Recognition of a cupin domain by a helical minibinder

A methionine on a strand of the target, a fungal cupin type-2 domain-containing protein, offers a flexible, nonpolar side chain to an approaching partner. Around it lie leucines, aromatic residues and several charged groups. The partner here is a 70-residue helical minibinder, altered one substitution at a time, with each mutant compared with the current lead. All structures and binding effects described here are computed, and none is measured.

Target sequence: MSVKRSIIASTPLPLLPGYENRLIRLEFPPGVEGAVHSHPVIGLGYVVSGEHYSQWEGGEMEYYKAGDMFLDRALEKHVHTSNPSKTEPLVIIISYVIKIGEANITAL

Starting binder sequence: DDEELEEMLEGFRERADEIAERYPGDPKVQAQVNDLRDFIDAVLSMAGRMSARQLRKAVKVADRFLAQLR

Co-folded model of the target and the binder:
């Protein structure tokens, strides 16, 4: 129905007080498309299972599948995120270096 | 090919080092550069066990990451 989001690990950075390394798991149920957003910081992503379409404003539609690495770009408009499968969930994990308490997405 | 992609990664690492040297007092830049260097080093260490598709994706990630640094 909607994108499921959870923080599955967070670790304060000892050499950068006030910041953490945050690992987020996203699950897109079959056919789900996420809302348009941006990110305040870079995210290093990995597709655990399933298929993922992603598009940044002004860019081409990008396709990823299980085993692929991808990048969430900072401050750019993420105009499309989706799971194209009608039957299988998409599971991705993303790591951010981010200020404790700061949201990893900004709704647009 | 794989050799060309690995050479690109090594070049990206050198560029990341230059950025860190240019902003020595910016702890956010230092953390981000460390993440990129660690990512590149990990990819290089695994390159022989990665498919060409995976390596190309990893190279694109590193390139885009580098472009986002100050």
């Amino acid at each position: 129905m909607s994108v499921k989001r959870s923080i599955i690990a967070s670790t304060p950075l000892p050499l950068l007080p006030g910041y953490e390394n945050r690992l987020i798991r996203l699950e897109f149920p079959p056919g789900v498309e996420g809302a348009v957003h941006s990110h305040p910081v870079i995210g290093l992503g990995y597709v655990v299972s399933g298929e993922h379409y992603s598009q940044w404003e002004g860019g081409e539609m990008e396709y990823y599948k299980a085993g692929d690495m991808f990048l969430d770009r900072a401050l750019e408009k993420h105009v499309h995120t989706s799971n194209p499968s009608k039957t299988e969930p998409l599971v991705i994990i993303i790591s951010y270096v981010i200020k404790i308490g700061e949201a990893n997405i900004t709704a647009l | 090919d794989d050799e060309e992609l690995e050479e690109m990664l090594e070049g990206f690492r050198e560029r990341a080092d230059e950025i860190a040297e240019r902003y020595p007092g910016d702890p956010k830049v230092q953390a981000q550069v460390n993440d990129l260097r660690d990512f590149i080093d990990a990819v290089l260490s695994m390159a022989g066990r990665m498919s060409a598709r995976q390596l190309r994706k990893a190279v694109k990630v590193a390139d885009r990451f580098l472009a986002q640094l100050r």

In the starting model, the binder's second and third helices lie against the target, with binder F39 and V61 both touching that methionine, M69.

Predicted affinity for the target decreases following M46->L, with the starting design as reference. Binder M46, in the second helix, makes no steady contact with the target, and the mutant cannot be placed with confidence. The contacts do not explain the loss.

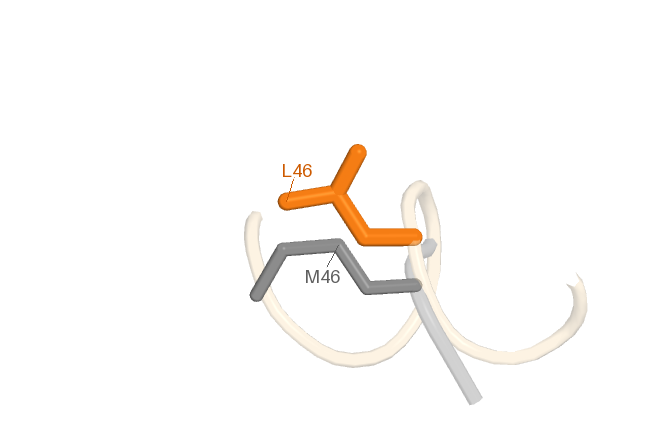
M46->L, with no target residue near enough to draw; close-ups show the old side chain in gray, the new one in orange and target residues in blue. Each close-up shows one of several predicted models, with close polar atoms joined by dashes; the text goes by what most predictions agree on, which may be fewer bonds.

The next substitution is F65->Y, and the result is predicted to be a looser binder than the current lead. In the third helix, F65 rests against target I42, L44 and L71, whereas the tyrosine mutant has no reliable modelled position. A hydroxyl may be awkward among these nonpolar side chains, at least in this version of the binder.

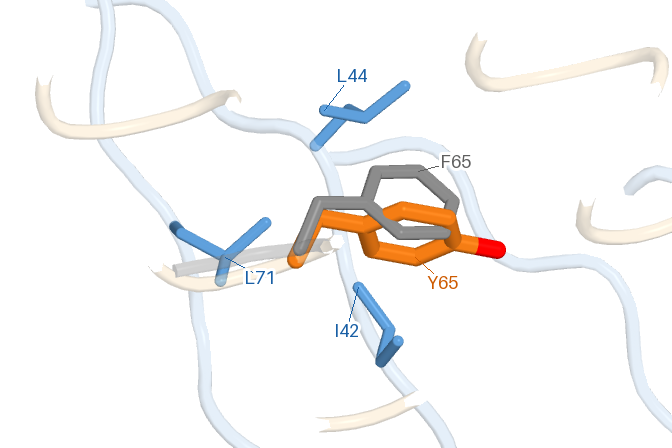
F65->Y, overlaid on the earlier design's pose, beside target I42, L44 and L71.

The binder is altered by K28->L, and its predicted grip is greatly tightened. The lysine, in the second helix, only grazes target L16, Y19 and V41, while leucine settles against L16 and Y19. A branched hydrocarbon probably suits this nonpolar patch because it can be covered without the cost of stripping water from a charge. This mutant becomes the current lead.

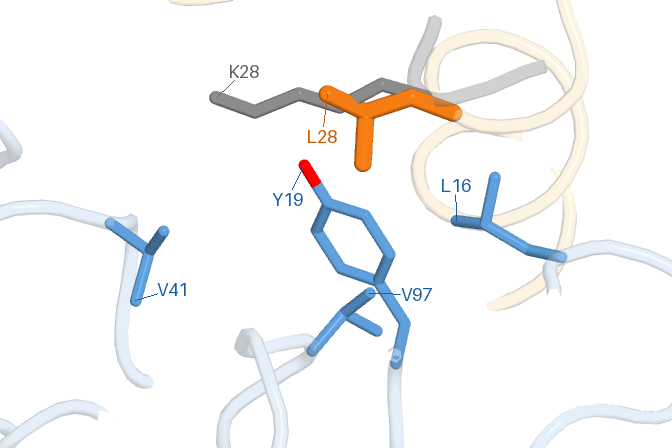
K28->L with target L16, Y19, V41 and V97.

The F39->Y mutant's modelled grip is looser than before. Binder F39, in the second helix, lies on target L44 and M69, but tyrosine keeps only M69. Binder Q54 also loses its hydrogen bond to the backbone of target G67. The hydroxyl may be poorly accommodated here, shifting the ring and the neighboring helix.

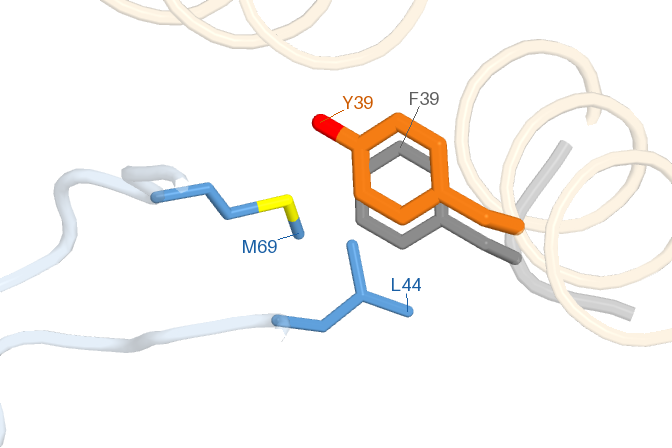
F39->Y with target L44 and M69.

Computed affinity falls sharply following R53->Y. This third-helix arginine forms a salt bridge with target D68 and leans on target K65, despite their like charges. Tyrosine touches both and hydrogen-bonds to D68, but cannot pair charges with it. Binder Q54 loses its bond to target G67, and binder K57 no longer rests on D68. The salt bridge probably helps to hold this whole stretch in place.

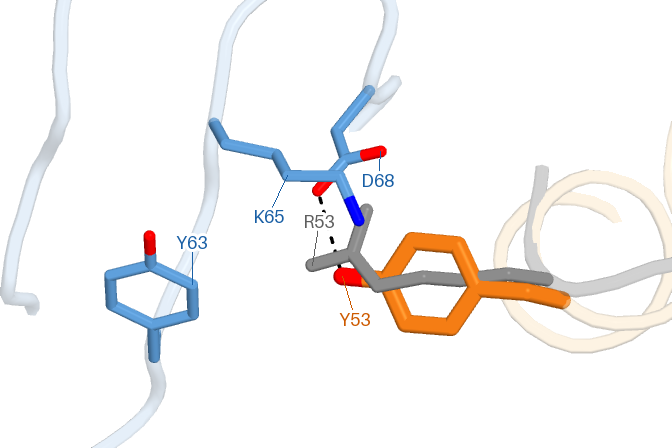
R53->Y with target Y63, K65 and D68.

With L69->R, the binder is expected to hold about as tightly as the current lead. Binder L69, at the end of the third helix, merely brushes target I42, and arginine finds no lasting partner. Binder F39 loses touch with target L44, without apparent cost. The position seems peripheral, and the leucine is retained.

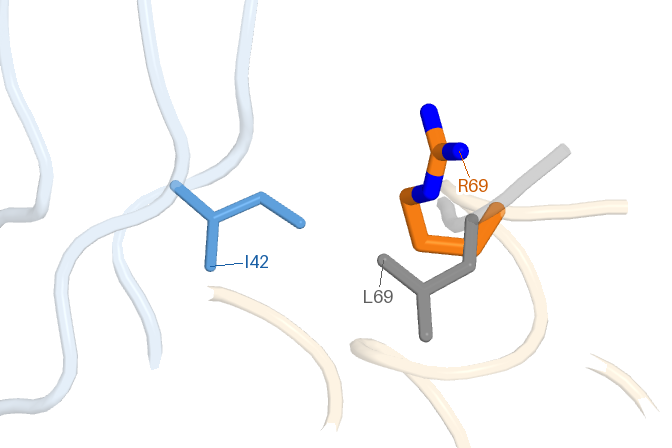
L69->R with target I42.

The substitution Q68->R greatly loosens the predicted grip. Binder Q68, near the end of the third helix, fits against target I42, R73 and A74, and hydrogen-bonds to the A74 backbone and to E76. No dependable pose emerges for the mutant. Arginine is longer and would bring a positive charge close to target R73, either of which might disrupt this fit.

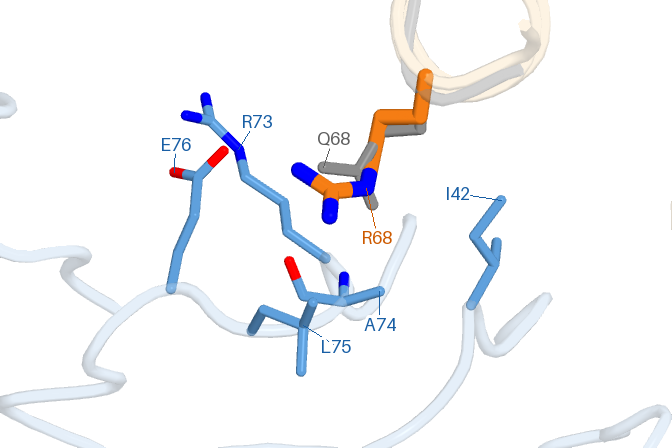
Q68->R, overlaid on the earlier design's pose, beside target I42, R73, A74, L75 and E76.

The Q68->E mutant also has a looser predicted grip than the current lead. Glutamate has nearly the shape of glutamine, but lacks its hydrogen-bond donor. It keeps the contact with target I42, loses the hydrogen bonds and puts a negative charge near target E76. A new salt bridge from binder R64 to E76 evidently does not compensate.

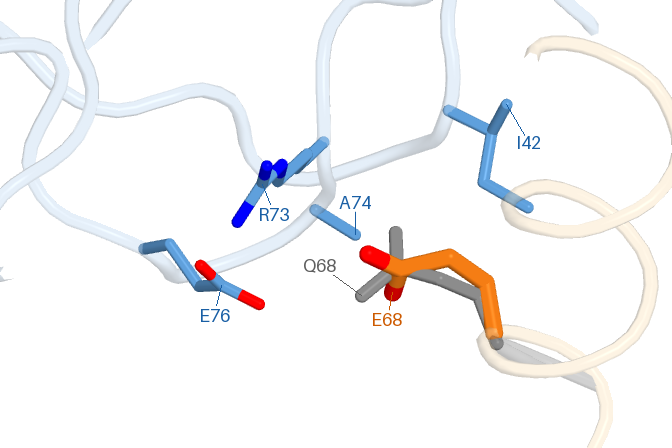
Q68->E with target I42, R73, A74 and E76.

Modelled affinity drops steeply following Q54->E. Binder Q54, in the third helix, hydrogen-bonds to the backbone of target G67, and the mutant's placement is uncertain. If that bond needs a donor, glutamate cannot supply one, and its charge would also lie near target D68.

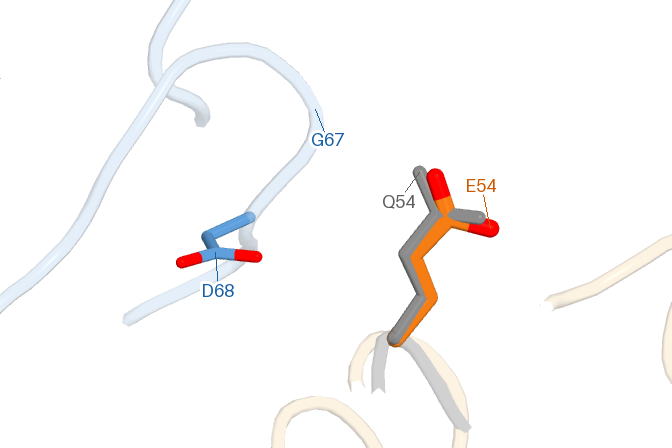
Q54->E with target G67 and D68.

The substitution under evaluation is now M46->I, which gives a binder predicted to be about as tight as the current lead. In this lead, binder M46 just reaches target M69, while isoleucine makes no persistent contact. So little is lost that a neutral result is plausible, although the contacts do not say why leucine fared worse in the starting design. Methionine stays.

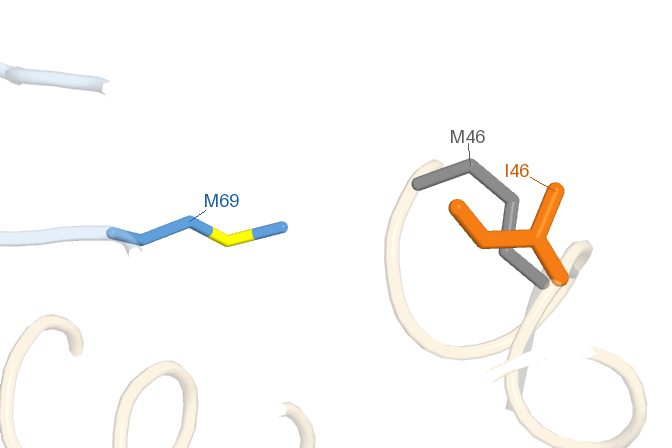
M46->I with target M69.

When the binder is altered by Q68->N, its computed grip is much loosened. Glutamine's contacts with target I42, R73, A74 and E76 give way to a complex that cannot be modelled confidently. Asparagine carries the same amide on a chain one methylene shorter, which suggests that reach matters as well as chemistry.

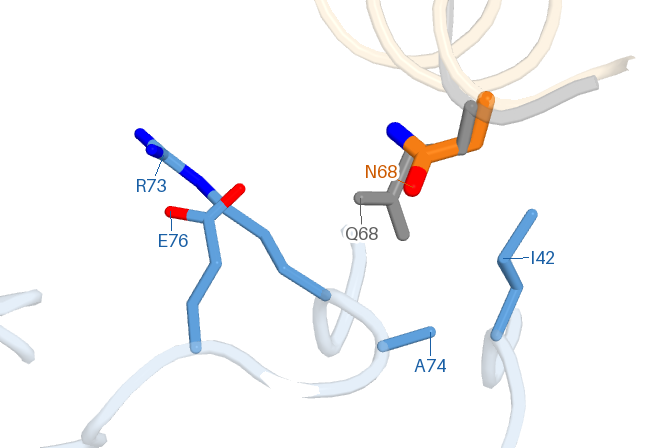
Q68->N with target I42, R73, A74 and E76.

The F39->W mutant's predicted grip is tighter than before. Tryptophan lies on target L44 and M69, just as phenylalanine does. Its broader ring system probably covers them more fully, without projecting a hydroxyl as tyrosine does. The current lead now carries L28 and W39.

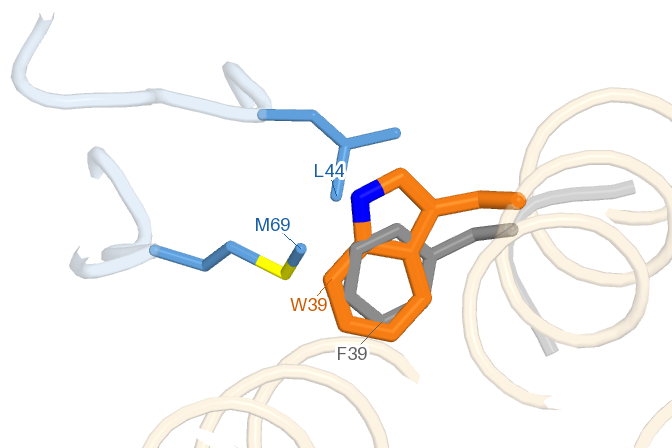
F39->W with target L44 and M69.

Expected affinity decreases greatly following Q54->K. Binder Q54 both touches target G67 and hydrogen-bonds to its backbone, whereas lysine keeps the touch and loses the bond. Since both charges fare badly here, the likely requirement is a neutral amide positioned to meet the backbone.

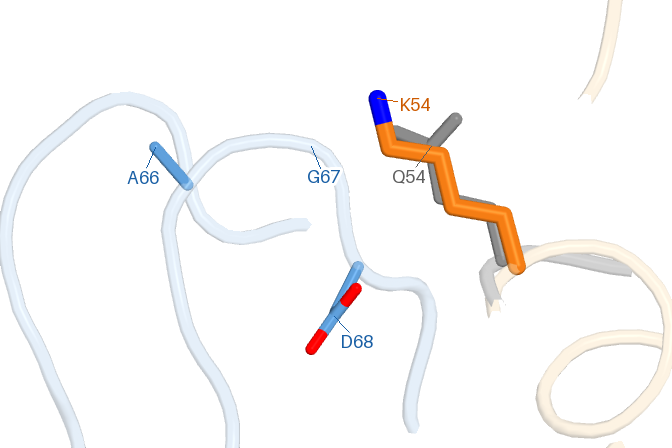
Q54->K with target A66, G67 and D68.

The substitution K57->G yields a binder predicted to be tighter than the current lead. This third-helix lysine hydrogen-bonds to the backbone of target Y63 and lies along target Y64 and D68, and glycine replaces none of this. Elsewhere, binder A58 comes to rest on target M69, while binder V43 leaves M69 and binder R64 no longer leans on target R73. Removing a long side chain may let the helix seat differently, though the contacts alone do not account for the gain, and glycine usually destabilizes helices. G57 is carried forward with L28 and W39.

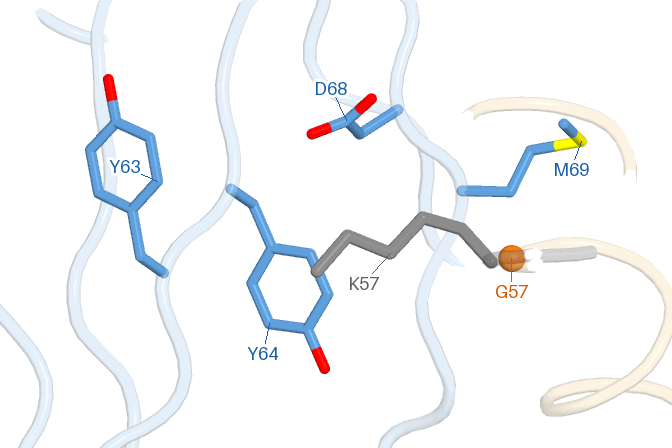
K57->G with target Y63, Y64, D68 and M69.

The binder is altered by Q68->A, and its modelled grip becomes far looser. Alanine still touches target I42, but gives up R73, A74 and the hydrogen bond to the A74 backbone. As with asparagine, the side chain appears too short to engage this target loop.

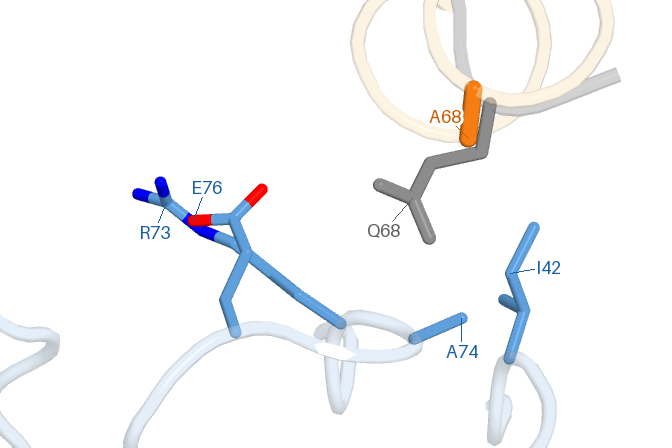
Q68->A with target I42, R73, A74 and E76.

Made in the current lead, the F65->Y mutant has a predicted grip little different from before. Tyrosine retains phenylalanine's contacts with target I42, L44 and L71. The earlier penalty therefore seems to depend on the rest of the binder, perhaps because a better anchored interface can tolerate the hydroxyl. With no clear gain, F65 is kept.

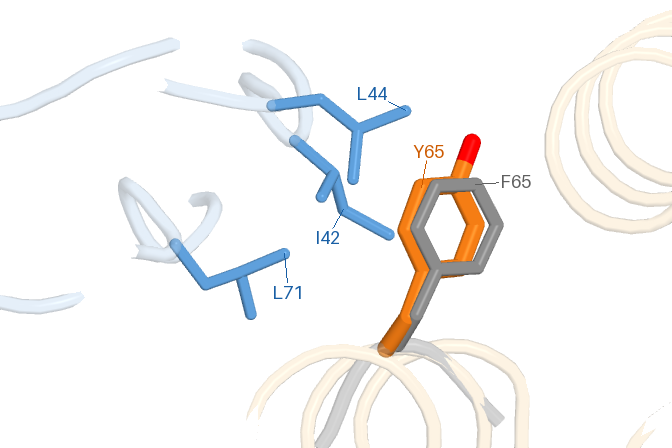
F65->Y with target I42, L44 and L71.

Predicted affinity decreases following the reversion W39->F. Both rings contact target L44 and M69, but with phenylalanine, binder D35 loses its contact with target V97. The larger ring may thus help to position the second helix, as well as covering more surface.

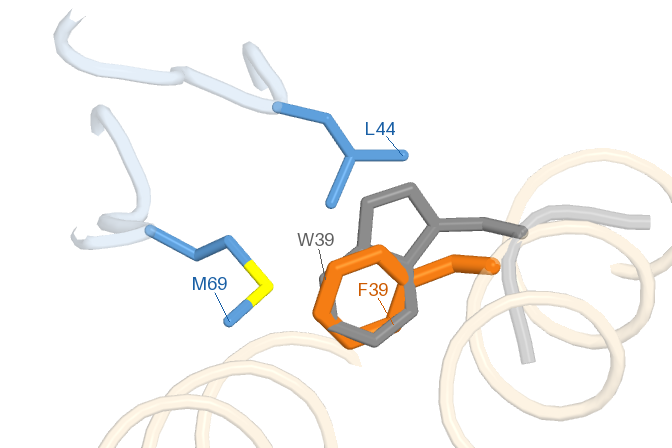
W39->F with target L44 and M69.

With Q68->W, the result is computed to be a looser binder than the current lead. Tryptophan reaches target I42 and A74, but loses R73 and the hydrogen bond to the A74 backbone. Bulk seems to replace only part of what glutamine provides.

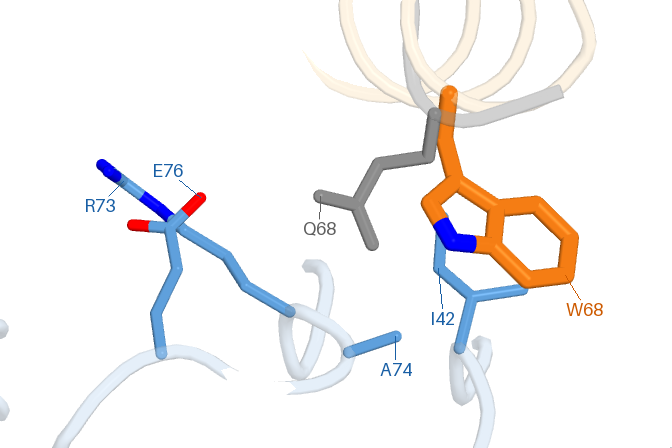
Q68->W with target I42, R73, A74 and E76.

The best design overall is K28->L + F39->W + K57->G. It has a confidently modelled interface and is predicted to bind far more tightly than the starting design.

Final binder sequence: DDEELEEMLEGFRERADEIAERYPGDPLVQAQVNDLRDWIDAVLSMAGRMSARQLRGAVKVADRFLAQLR

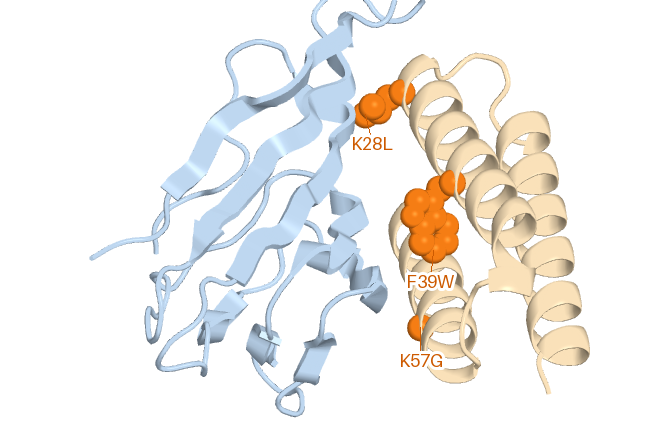
The final complex, with the target in pale blue, the binder in pale orange and the side chains that differ from the start as orange spheres.

For this target, the predictions favor broad nonpolar coverage flanked by precise polar contacts. Binder position 28 does best with leucine, which joins P27 on target L16 and also reaches Y19. Position 39 prefers tryptophan over target L44 and M69, with phenylalanine second and tyrosine behind it. Binder M50, A58 and V61 also gather on M69, although these positions are not varied. An aromatic ring at 65 covers target I42, L44 and L71, and phenylalanine is the safer choice. At 57, glycine is preferred to lysine despite making no steady contact itself.

Among the polar positions, the predictions favor arginine at binder 53, paired with target D68, and glutamines at binder 54 and 68, bonded to the backbones of target G67 and A74. Binder R64 adds a salt bridge to target E62, whose value is untested. The changes to avoid are trading the arginine at 53 for tyrosine, placing either charge at 54, and making the side chain at 68 shorter, bulkier or charged. Binder positions 46 and 69 contribute little direct contact, and the substitutions tried there offer no predicted gain.